# A nanobody against a CENP-V/GFA domain-containing protein

The target is a CENP-V/GFA domain-containing protein from Parerythrobacter.

Target sequence: MSYVCSKPPVWSCSCHCKACQKLSGAPFVSAFSVPSASVEISGETISFTRESDAGNRVRTSSCAHCGTRVFAQSDGAKHLINIFAGTLSDPSGFRPVSNVYLSEAASWIDPPEADFNFPGMPAA

Starting nanobody, numbered sequentially along the chain: QVQLQESGGGLVQAGGSLRLSCAASGITDDNRIGAWYRQTPGKQRERIAIIFVFGFINYVDSVKGRFTISRDDAKNTMYLQMNSLIPEDTAVYYCNLQLLTLVGTDHFWGRGTQVTVSS

In silico complex, binder last:
């Protein structure tokens, strides 16, 4: 499967929540958010749905051929799609603007450098 | 090219109010963060209010409850309502626009507007 995105990101983050740790088997997951309408997805995917700590359903989609996790969508923000940064053709330049859920971060790793650092989601 | 213009500064008595405006031109994207900074002589520029792309808002403690940041996307204008002003609020106020990209954030700044609060 493949995807094409026609618009720049509206947000980007490294998410340290326990669910993202379990999902990836890694200390955090880095992703960027784009309008759902700006993404065309081609090929077969397999998907699994979970409930987030905020009570939203989150659907994570993987390539049916190779198993690579590519994107996730939350019913709390249906107009957006979150693309895992490691799936970029050239991820070496990726610079997420934020760390989220630092209160749940793994103690054995330093978070990536980012402009904004939140203990949970960005909130008042 | 992105250009920012602040307005609404000036001299005001302690306890008074001012509303700053930041008009933006040259913007082609909706994926932006808006912020207000202020600077007093000899000190570093301090971010005092920020409004994120999802509408979340943060303030530094010294202005919470007195200042309100807002944005009118149709007019490409950001505002700072400043109430209950005190002499310590005297500073040059700058608007800041941040455009997100995959490789980082592009920052744009206004020229600044002076706010002077007399006792």
């Amino acid at each position: 499967m493949s995807y094409v995105c026609s618009k720049p990101p509206v947000w980007s983050c490294s998410c340290h929540c326990k669910a993202c740790q379990k999902l990836s088997g890694a200390p955090f997951v880095s992703a960027f958010s784009v309008p759902s309408a700006s993404v065309e997805i081609s090929g077969e995917t397999i998907s699994f749905t979970r409930e987030s700590d905020a009570g939203n359903r989150v659907r994570t989609s993987s390539c049916a051929h190779c198993g690579t996790r590519v994107f996730a969508q939350s019913d709390g923000a249906k107009h957006l799609i979150n693309i895992f940064a490691g799936t970029l053709s050239d991820p070496s330049g990726f610079r997420p603007v934020s760390n989220v859920y630092l209160s749940e971060a793994a103690s054995w790793i330093d978070p990536p450098e980012a402009d904004f650092n939140f203990p949970g989601m960005p909130a008042a | 090219q992105v250009q920012l213009q602040e307005s609404g500064g000036g001299l005001v008595q302690a306890g008074g109010s001012l509303r700053l405006s930041c008009a933006a031109s040259g913007i082609t994207d909706d994926n932006r963060i808006g912020a207000w900074y202020r600077q007093t002589p000899g000190k570093q520029r301090e971010r005092i209010a920020i409004i994120f792309v999802f509408g979340f808002i943060n303030y530094v403690d010294s202005v919470k409850g007195r200042f309100t940041i807002s944005r009118d996307d149709a007019k490409n204008t950001m505002y700072l309502q400043m109430n209950s002003l005190i002499p310590e609020d005297t500073a040059v106020y700058y608007c800041n626009l941040q455009l997100l990209t995959l490789v980082g954030t592009d920052h744009f700044w206004g020229r600044g507007t002076q706010v002077t609060v007399s006792s």

Every structure and binding change described here is a computed prediction, with nothing measured in the lab.

## Round 1: Asn31 to Val and Leu102 to Met

Swapping the nanobody's Asn31 to Val and Leu102 to Met is predicted to be harmless, and the starting design remains the incumbent.

In CDR1, Asn31 lies against the target's Pro9 and Val10 and hydrogen-bonds to the Pro9 backbone, whereas Val makes no lasting contact. In CDR3, Leu102 nestles among the target's Pro9, Phe32 and Phe94, and its backbone hydrogen-bonds to that of Arg95. Met keeps all of this and also reaches the target's Leu88. The greasy patch seems to accept another long nonpolar side chain, though a gain there could be masking a loss at position 31.

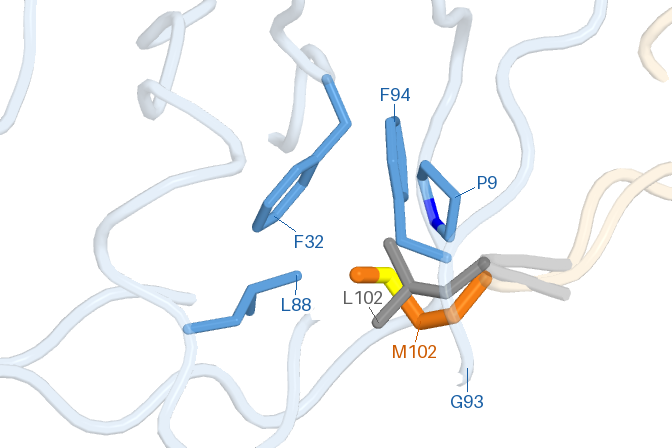
Leu102 to Met near the target's Pro9, Phe32, Leu88 and Phe94, with the old side chain in gray, the new one in orange and target residues in blue. Here and below, any dashes link polar atoms that lie close in one sampled model; the text follows the consensus of the predictions, so the two can differ.

## Round 2: Leu102 to Val and Gly104 to Leu

With Leu102 changed to Val and Gly104 to Leu, the nanobody ranks far worse.

The model cannot place this variant reliably, so there are no new contacts to read. Val is shorter than Leu and may fall short of the target's Phe32 and Phe94. Gly104 only grazes the target's Arg95, but glycine permits backbone angles that Leu disfavors, and CDR3 may need them. Either swap could be responsible.

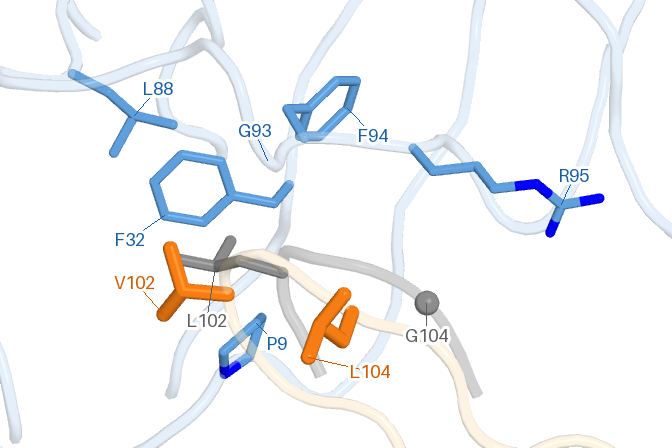
Leu102 to Val and Gly104 to Leu, with the target's Pro9, Phe32, Phe94 and Arg95.

## Round 3: Phe56 to Asp

Changing Phe56 to Asp is predicted to weaken binding.

The Phe56 ring, in CDR2, rests on the target's Pro122 and Ala123, and with Asp the docking becomes uncertain. Aromatic rings stack well against proline, while a small carboxylate covers little surface and is costly to take out of water. This part of the target probably prefers a nonpolar partner.

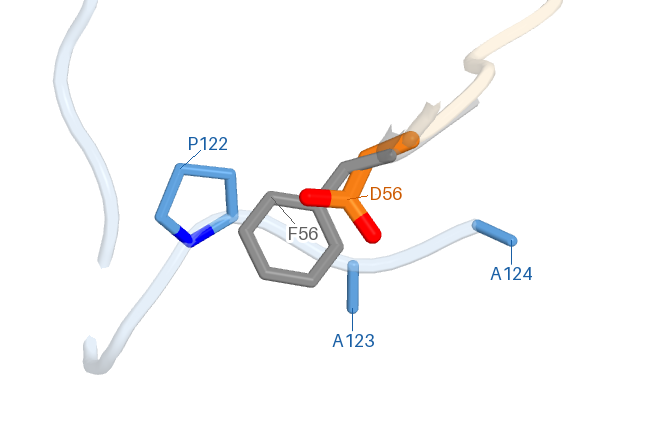
Phe56 to Asp beside the target's Pro122, Ala123 and Ala124.

## Round 4: Phe54 to Gly and Gly104 to Pro

Phe54 to Gly, together with Gly104 to Pro, is predicted to be very harmful.

No dependable binding arrangement emerges. Gly removes the CDR2 ring that covers the target's Val10, Trp11 and Leu80, while Pro stiffens CDR3 where it passes the target's Arg95. Both are plausible causes. Replacing Gly104 has again accompanied a large drop, but never as the only swap.

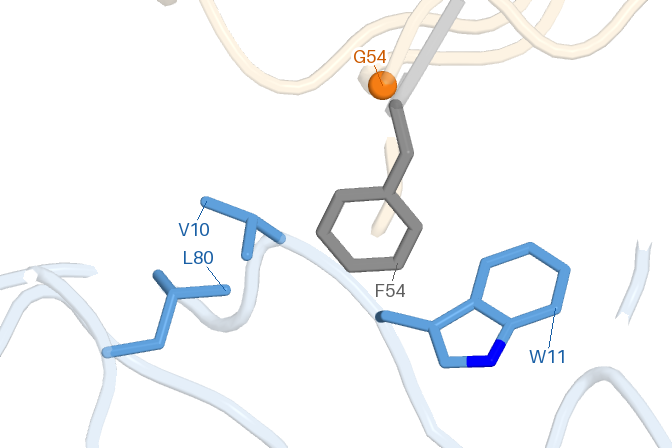
Phe54 to Gly, overlaid on the earlier design's pose, with the target's Val10, Trp11 and Leu80.

## Round 5: Leu102 to Gly

On its own, Leu102 to Gly gives a nanobody predicted to bind much more weakly.

The model loses any trustworthy placement. Gly can in principle still make the backbone hydrogen bond to the target's Arg95, but it has no side chain to offer Pro9, Phe32 and Phe94, and it loosens the loop. Alongside the Met and Val variants, this suggests that position 102 needs enough nonpolar length to fill the patch.

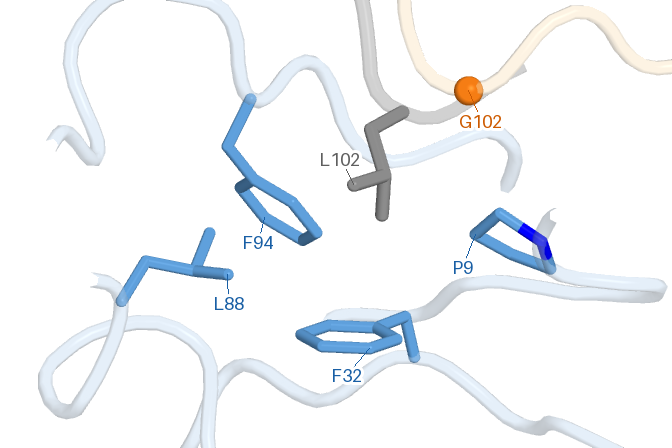
Leu102 to Gly among the target's Pro9, Phe32, Leu88 and Phe94.

## Round 6: Val103 to Arg

Val103 to Arg ranks better, and this variant becomes the incumbent.

Both side chains lie against the target's Gly93, and Arg forms no new salt bridge, so the local contacts do not explain the gain. Elsewhere, the nanobody's Asn31 picks up the target's Pro8, and its Leu100 picks up Val10. The loops may be settling a little differently.

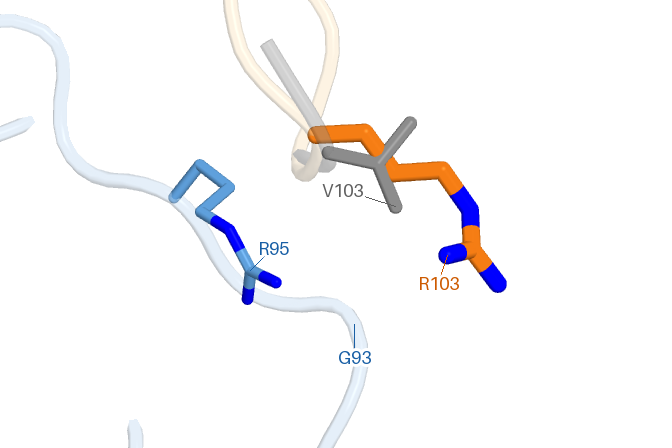
Val103 to Arg near the target's Gly93 and Arg95.

## Round 7: Phe54 to Ile

Replacing Phe54 with Ile leaves predicted binding about the same, so the incumbent keeps Phe.

In the incumbent, Phe54 touches the target's Trp11 and Leu80, and Ile retains only Trp11. The nanobody's Ile33 also loses the target's Phe116. In exchange, its Asp29 forms a salt bridge with the target's Lys7, its Phe56 reaches Met121 and its Leu100 reaches Pro9. These shifts may offset one another, and position 54 apparently can do without an aromatic ring.

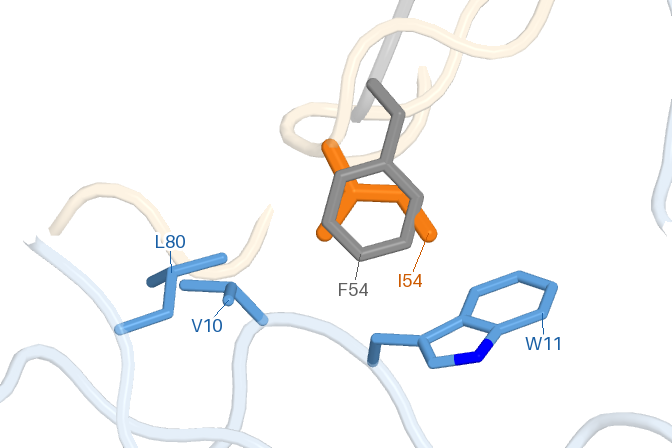
Phe54 to Ile with the target's Val10, Trp11 and Leu80.

## Round 8: Thr105 to Leu

Thr105 to Leu is predicted to bind more tightly and is carried forward with Arg103.

Thr105, in CDR3, only brushes the target's Val97 and Asp115. Leu sits firmly against both and extends to Phe116. Trading a short polar side chain for a longer hydrocarbon likely buries more of this largely nonpolar surface. The nanobody's Leu100 also gains the target's Pro9, while its Asp29 and Asn31 come away from Pro8.

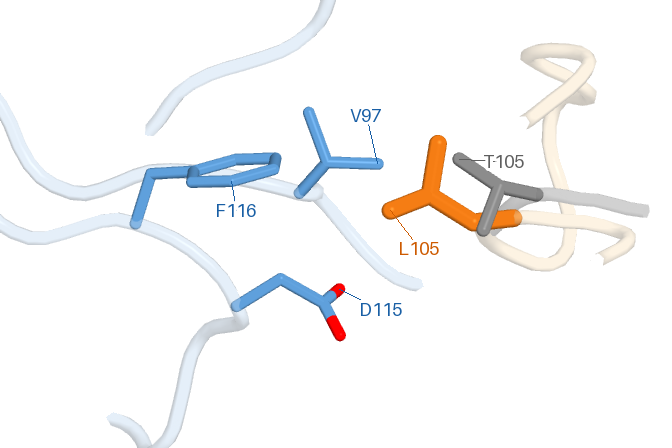
Thr105 to Leu beside the target's Val97, Asp115 and Phe116.

## Round 9: Thr101 to Gly

The nanobody is predicted to bind far worse when Thr101 becomes Gly.

Either residue just skims the target's Pro9, so contacts do not account for the drop. Thr101 sits between the nanobody's Leu100 and Leu102, and it may help hold those side chains in position. A residue can matter greatly while making little contact itself.

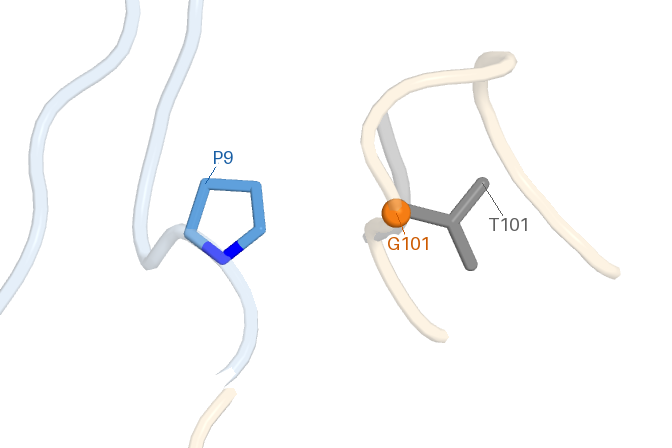
Thr101 to Gly next to the target's Pro9.

## Round 10: Thr101 to Met and Leu105 to Asn

Combining Thr101 to Met with Leu105 to Asn ranks far below the incumbent.

The complex is too uncertain to interpret. Asn puts a polar amide where Leu meets the target's Val97, Asp115 and Phe116, presumably a poorer match. Met removes the threonine near the target's Pro9, which the previous round shows to be sensitive. The effects cannot be separated.

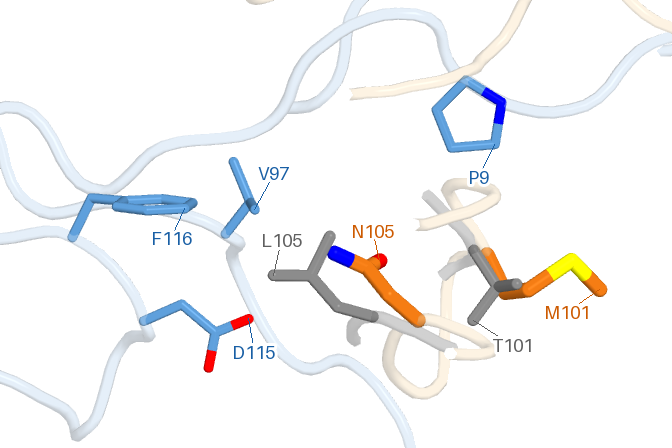
Leu105 to Asn and Thr101 to Met, with the target's Pro9, Val97, Asp115 and Phe116.

## Round 11: Ile33 to Leu

Ile33 to Leu is predicted to make little difference and is not kept.

This CDR1 position touches the target's Phe116 with either side chain, although the nanobody's Phe54 slips off the target's Leu80 in the variant. Ile and Leu are the same size and differ in branching, so the contact seems to depend little on exact shape.

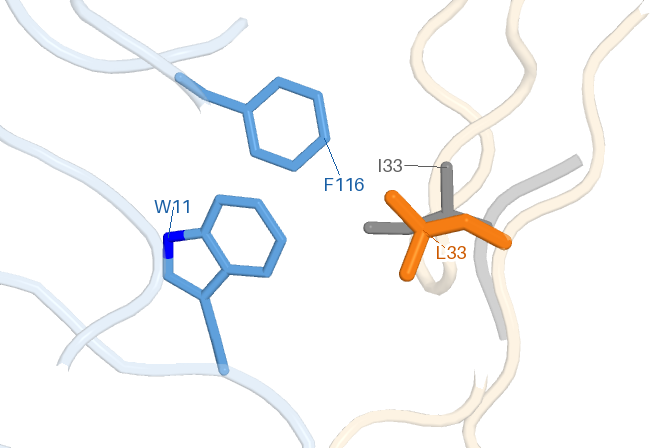
Ile33 to Leu near the target's Trp11 and Phe116.

## Round 12: Asp29 to Met and Asn31 to Ser

The swaps Asp29 to Met and Asn31 to Ser are together predicted to be harmless, and the incumbent stands.

Asp29 is at the fringe of the target's Pro8, and Asn31 leans on its Val10. Neither replacement stays in touch with the target. As in round 1, the Asn31 contact disappears without an evident net cost, suggesting that this stretch of CDR1 contributes little.

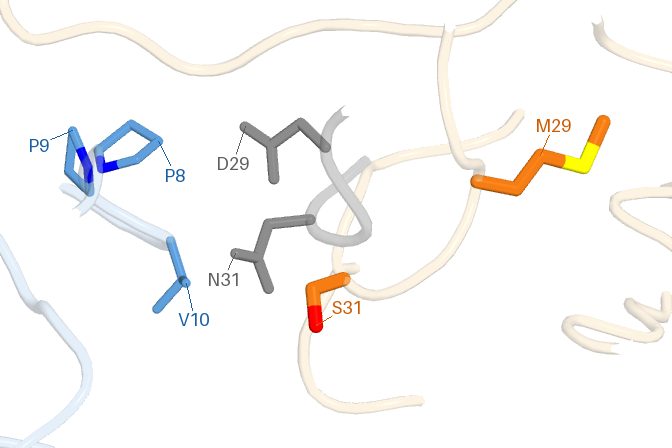
Asn31 to Ser and Asp29 to Met, with the target's Pro8, Pro9 and Val10.

## Round 13: Phe54 to Tyr and Leu105 to Val

Predicted binding is much weaker with Phe54 changed to Tyr and Leu105 to Val.

Tyr preserves the ring's contacts with the target's Val10, Trp11 and Leu80. Val holds on to the target's Val97 but loses Asp115 and Phe116, and the nanobody's Leu100 loses Pro9. That points toward position 105, where Val is as short as the original Thr. However, the Tyr hydroxyl could carry its own penalty, and neither swap is tested alone.

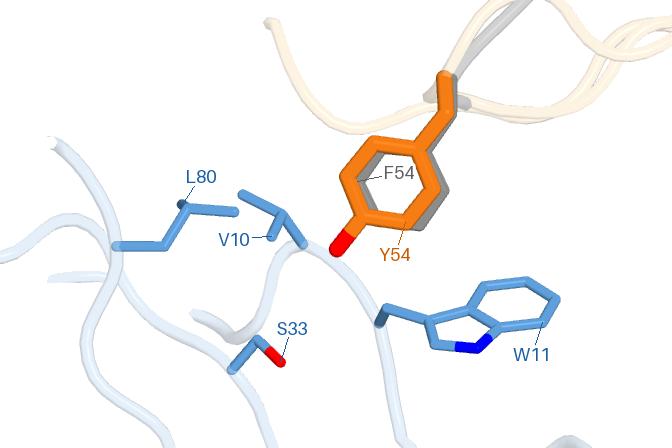
Phe54 to Tyr with the target's Val10, Trp11, Ser33 and Leu80.

## Round 14: Val53 to Tyr and Phe54 to Trp

Val53 to Tyr paired with Phe54 to Trp is predicted to be helpful, and both swaps join the incumbent.

Val53 touches only the target's Trp11, while Tyr spans Val10 as well. Trp54 keeps Trp11, gives up Val10 and Leu80, and reaches the target's Pro122, hydrogen-bonding to its backbone. The indole ring has an NH donor that Phe lacks. The pair seems to divide the work, with Tyr covering the spot that Trp leaves, though neither can be credited separately.

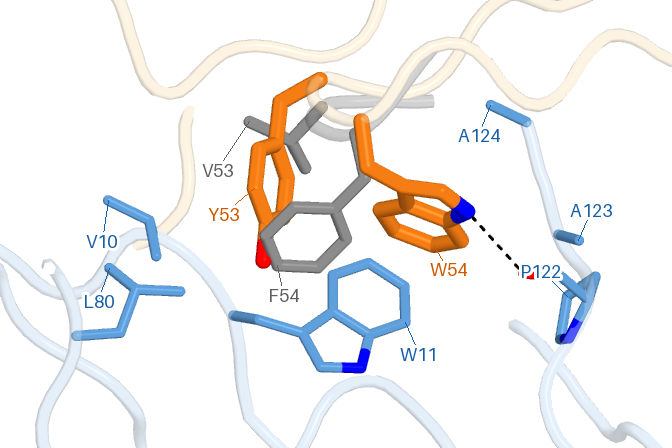
Phe54 to Trp and Val53 to Tyr, with the target's Val10, Trp11, Leu80 and Pro122.

## Round 15: Thr101 to Ile

Turning Thr101 into Ile ranks far worse.

Ile meets the target's Pro9 as lightly as Thr does, but the nanobody's Leu102 loses Pro9 and its Tyr53 loses Trp11. Ile shares threonine's branching, so that feature is evidently not enough. With Gly and Met also appearing in much poorer variants, the loop may depend on threonine's hydroxyl or its particular size, although no target contact shows this.

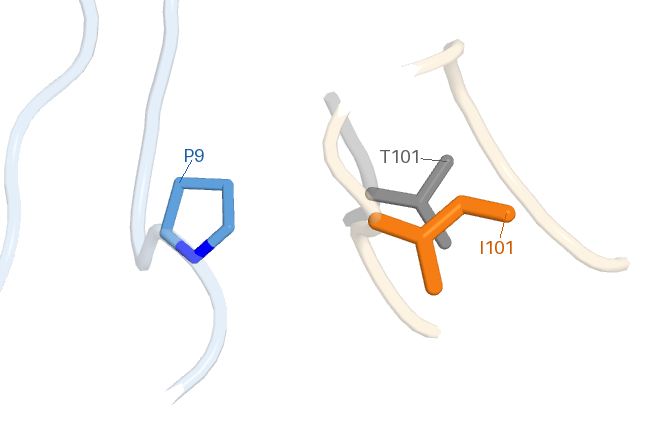
Thr101 to Ile beside the target's Pro9.

## Round 16: Tyr53 to Arg and Leu102 to Lys

A variant carrying Tyr53 to Arg and Leu102 to Lys is predicted to bind far worse.

The model finds no convincing way to dock it. Arg brings a positive charge to the target's Val10 and Trp11, and Lys brings one to its Pro9, Phe32 and Phe94. Lys is long like Met, but its charged tip would be expensive to bury. Either mismatch, or both, could explain the result.

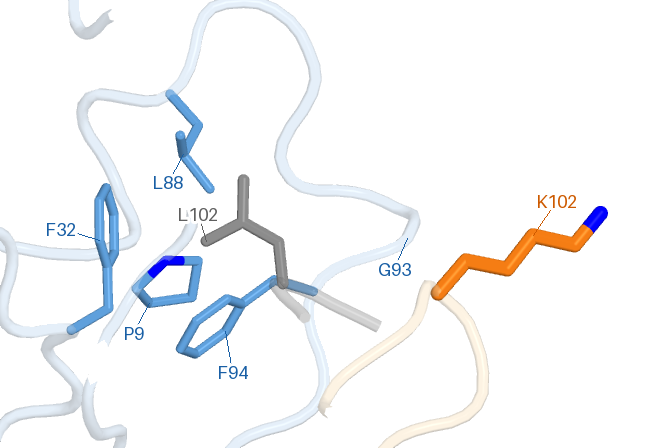
Leu102 to Lys, overlaid on the earlier design's pose, among the target's Pro9, Phe32, Leu88 and Phe94.

## Round 17: Tyr53 to Pro

Tyr53 to Pro is predicted to be harmful, so Tyr stays.

Pro makes no persistent contact where Tyr covers the target's Val10 and Trp11. The nanobody's Asn31 gains a hydrogen bond to the Val10 backbone, which apparently does not compensate. The cost probably comes from lost nonpolar contact, a constrained CDR2 backbone, or both.

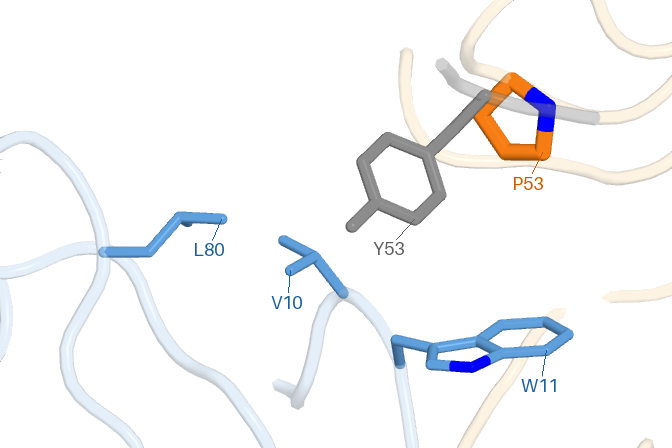
Tyr53 to Pro near the target's Val10, Trp11 and Leu80.

## The final design

The best design overall comes from round 14 and carries Val53 to Tyr, Phe54 to Trp, Val103 to Arg and Thr105 to Leu. It ranks far better than the starting nanobody, and its interface is modelled with confidence.

Final sequence: QVQLQESGGGLVQAGGSLRLSCAASGITDDNRIGAWYRQTPGKQRERIAIIFYWGFINYVDSVKGRFTISRDDAKNTMYLQMNSLIPEDTAVYYCNLQLLTLRGLDHFWGRGTQVTVSS

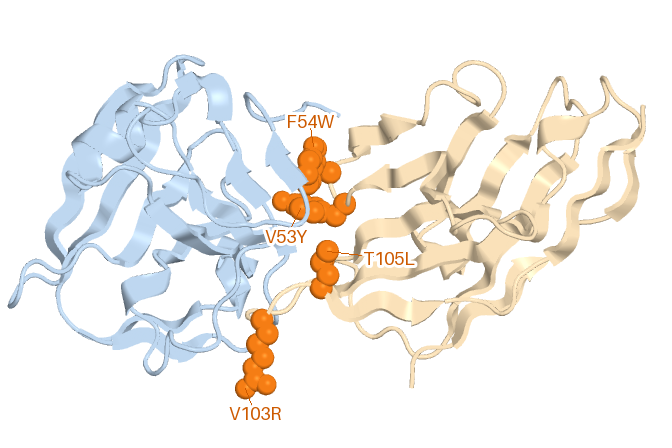
The final complex, with the target in pale blue, the nanobody in pale orange and the side chains that differ from the start as orange spheres.

## What this target wants from a binder

The predictions favor a mostly hydrophobic interface built from CDR2 and CDR3. In CDR2, they favor aromatic rings: Tyr53 over the target's Val10 and Trp11, Trp54 between Trp11 and Pro122 with its hydrogen bond, and Phe56 on Pro122 and Ala123. The nanobody's Phe52, never varied, meets the target's Trp11, Phe116 and Phe118, while its Ile33 and Ile50 also cover Phe116.

In CDR3, they favor nonpolar side chains with enough reach. Position 102 suits Leu, and probably Met, against the target's Pro9, Phe32 and Phe94, with a backbone hydrogen bond to Arg95. Leu105 extends across the target's Val97 to Phe116, and the untested Leu100 spans Pro9, Val10, Trp11 and Val97. Thr101 and Arg103 are favored for reasons their contacts leave unexplained, whereas nanobody positions 29 and 31 appear permissive.

The predictions argue against replacing the nanobody's Thr101 or introducing Gly102, Asp56 or Pro53. On weaker evidence from paired swaps, they also discourage charge at positions 53 and 102, short or polar side chains at 105, Gly at 54 and any replacement of Gly104.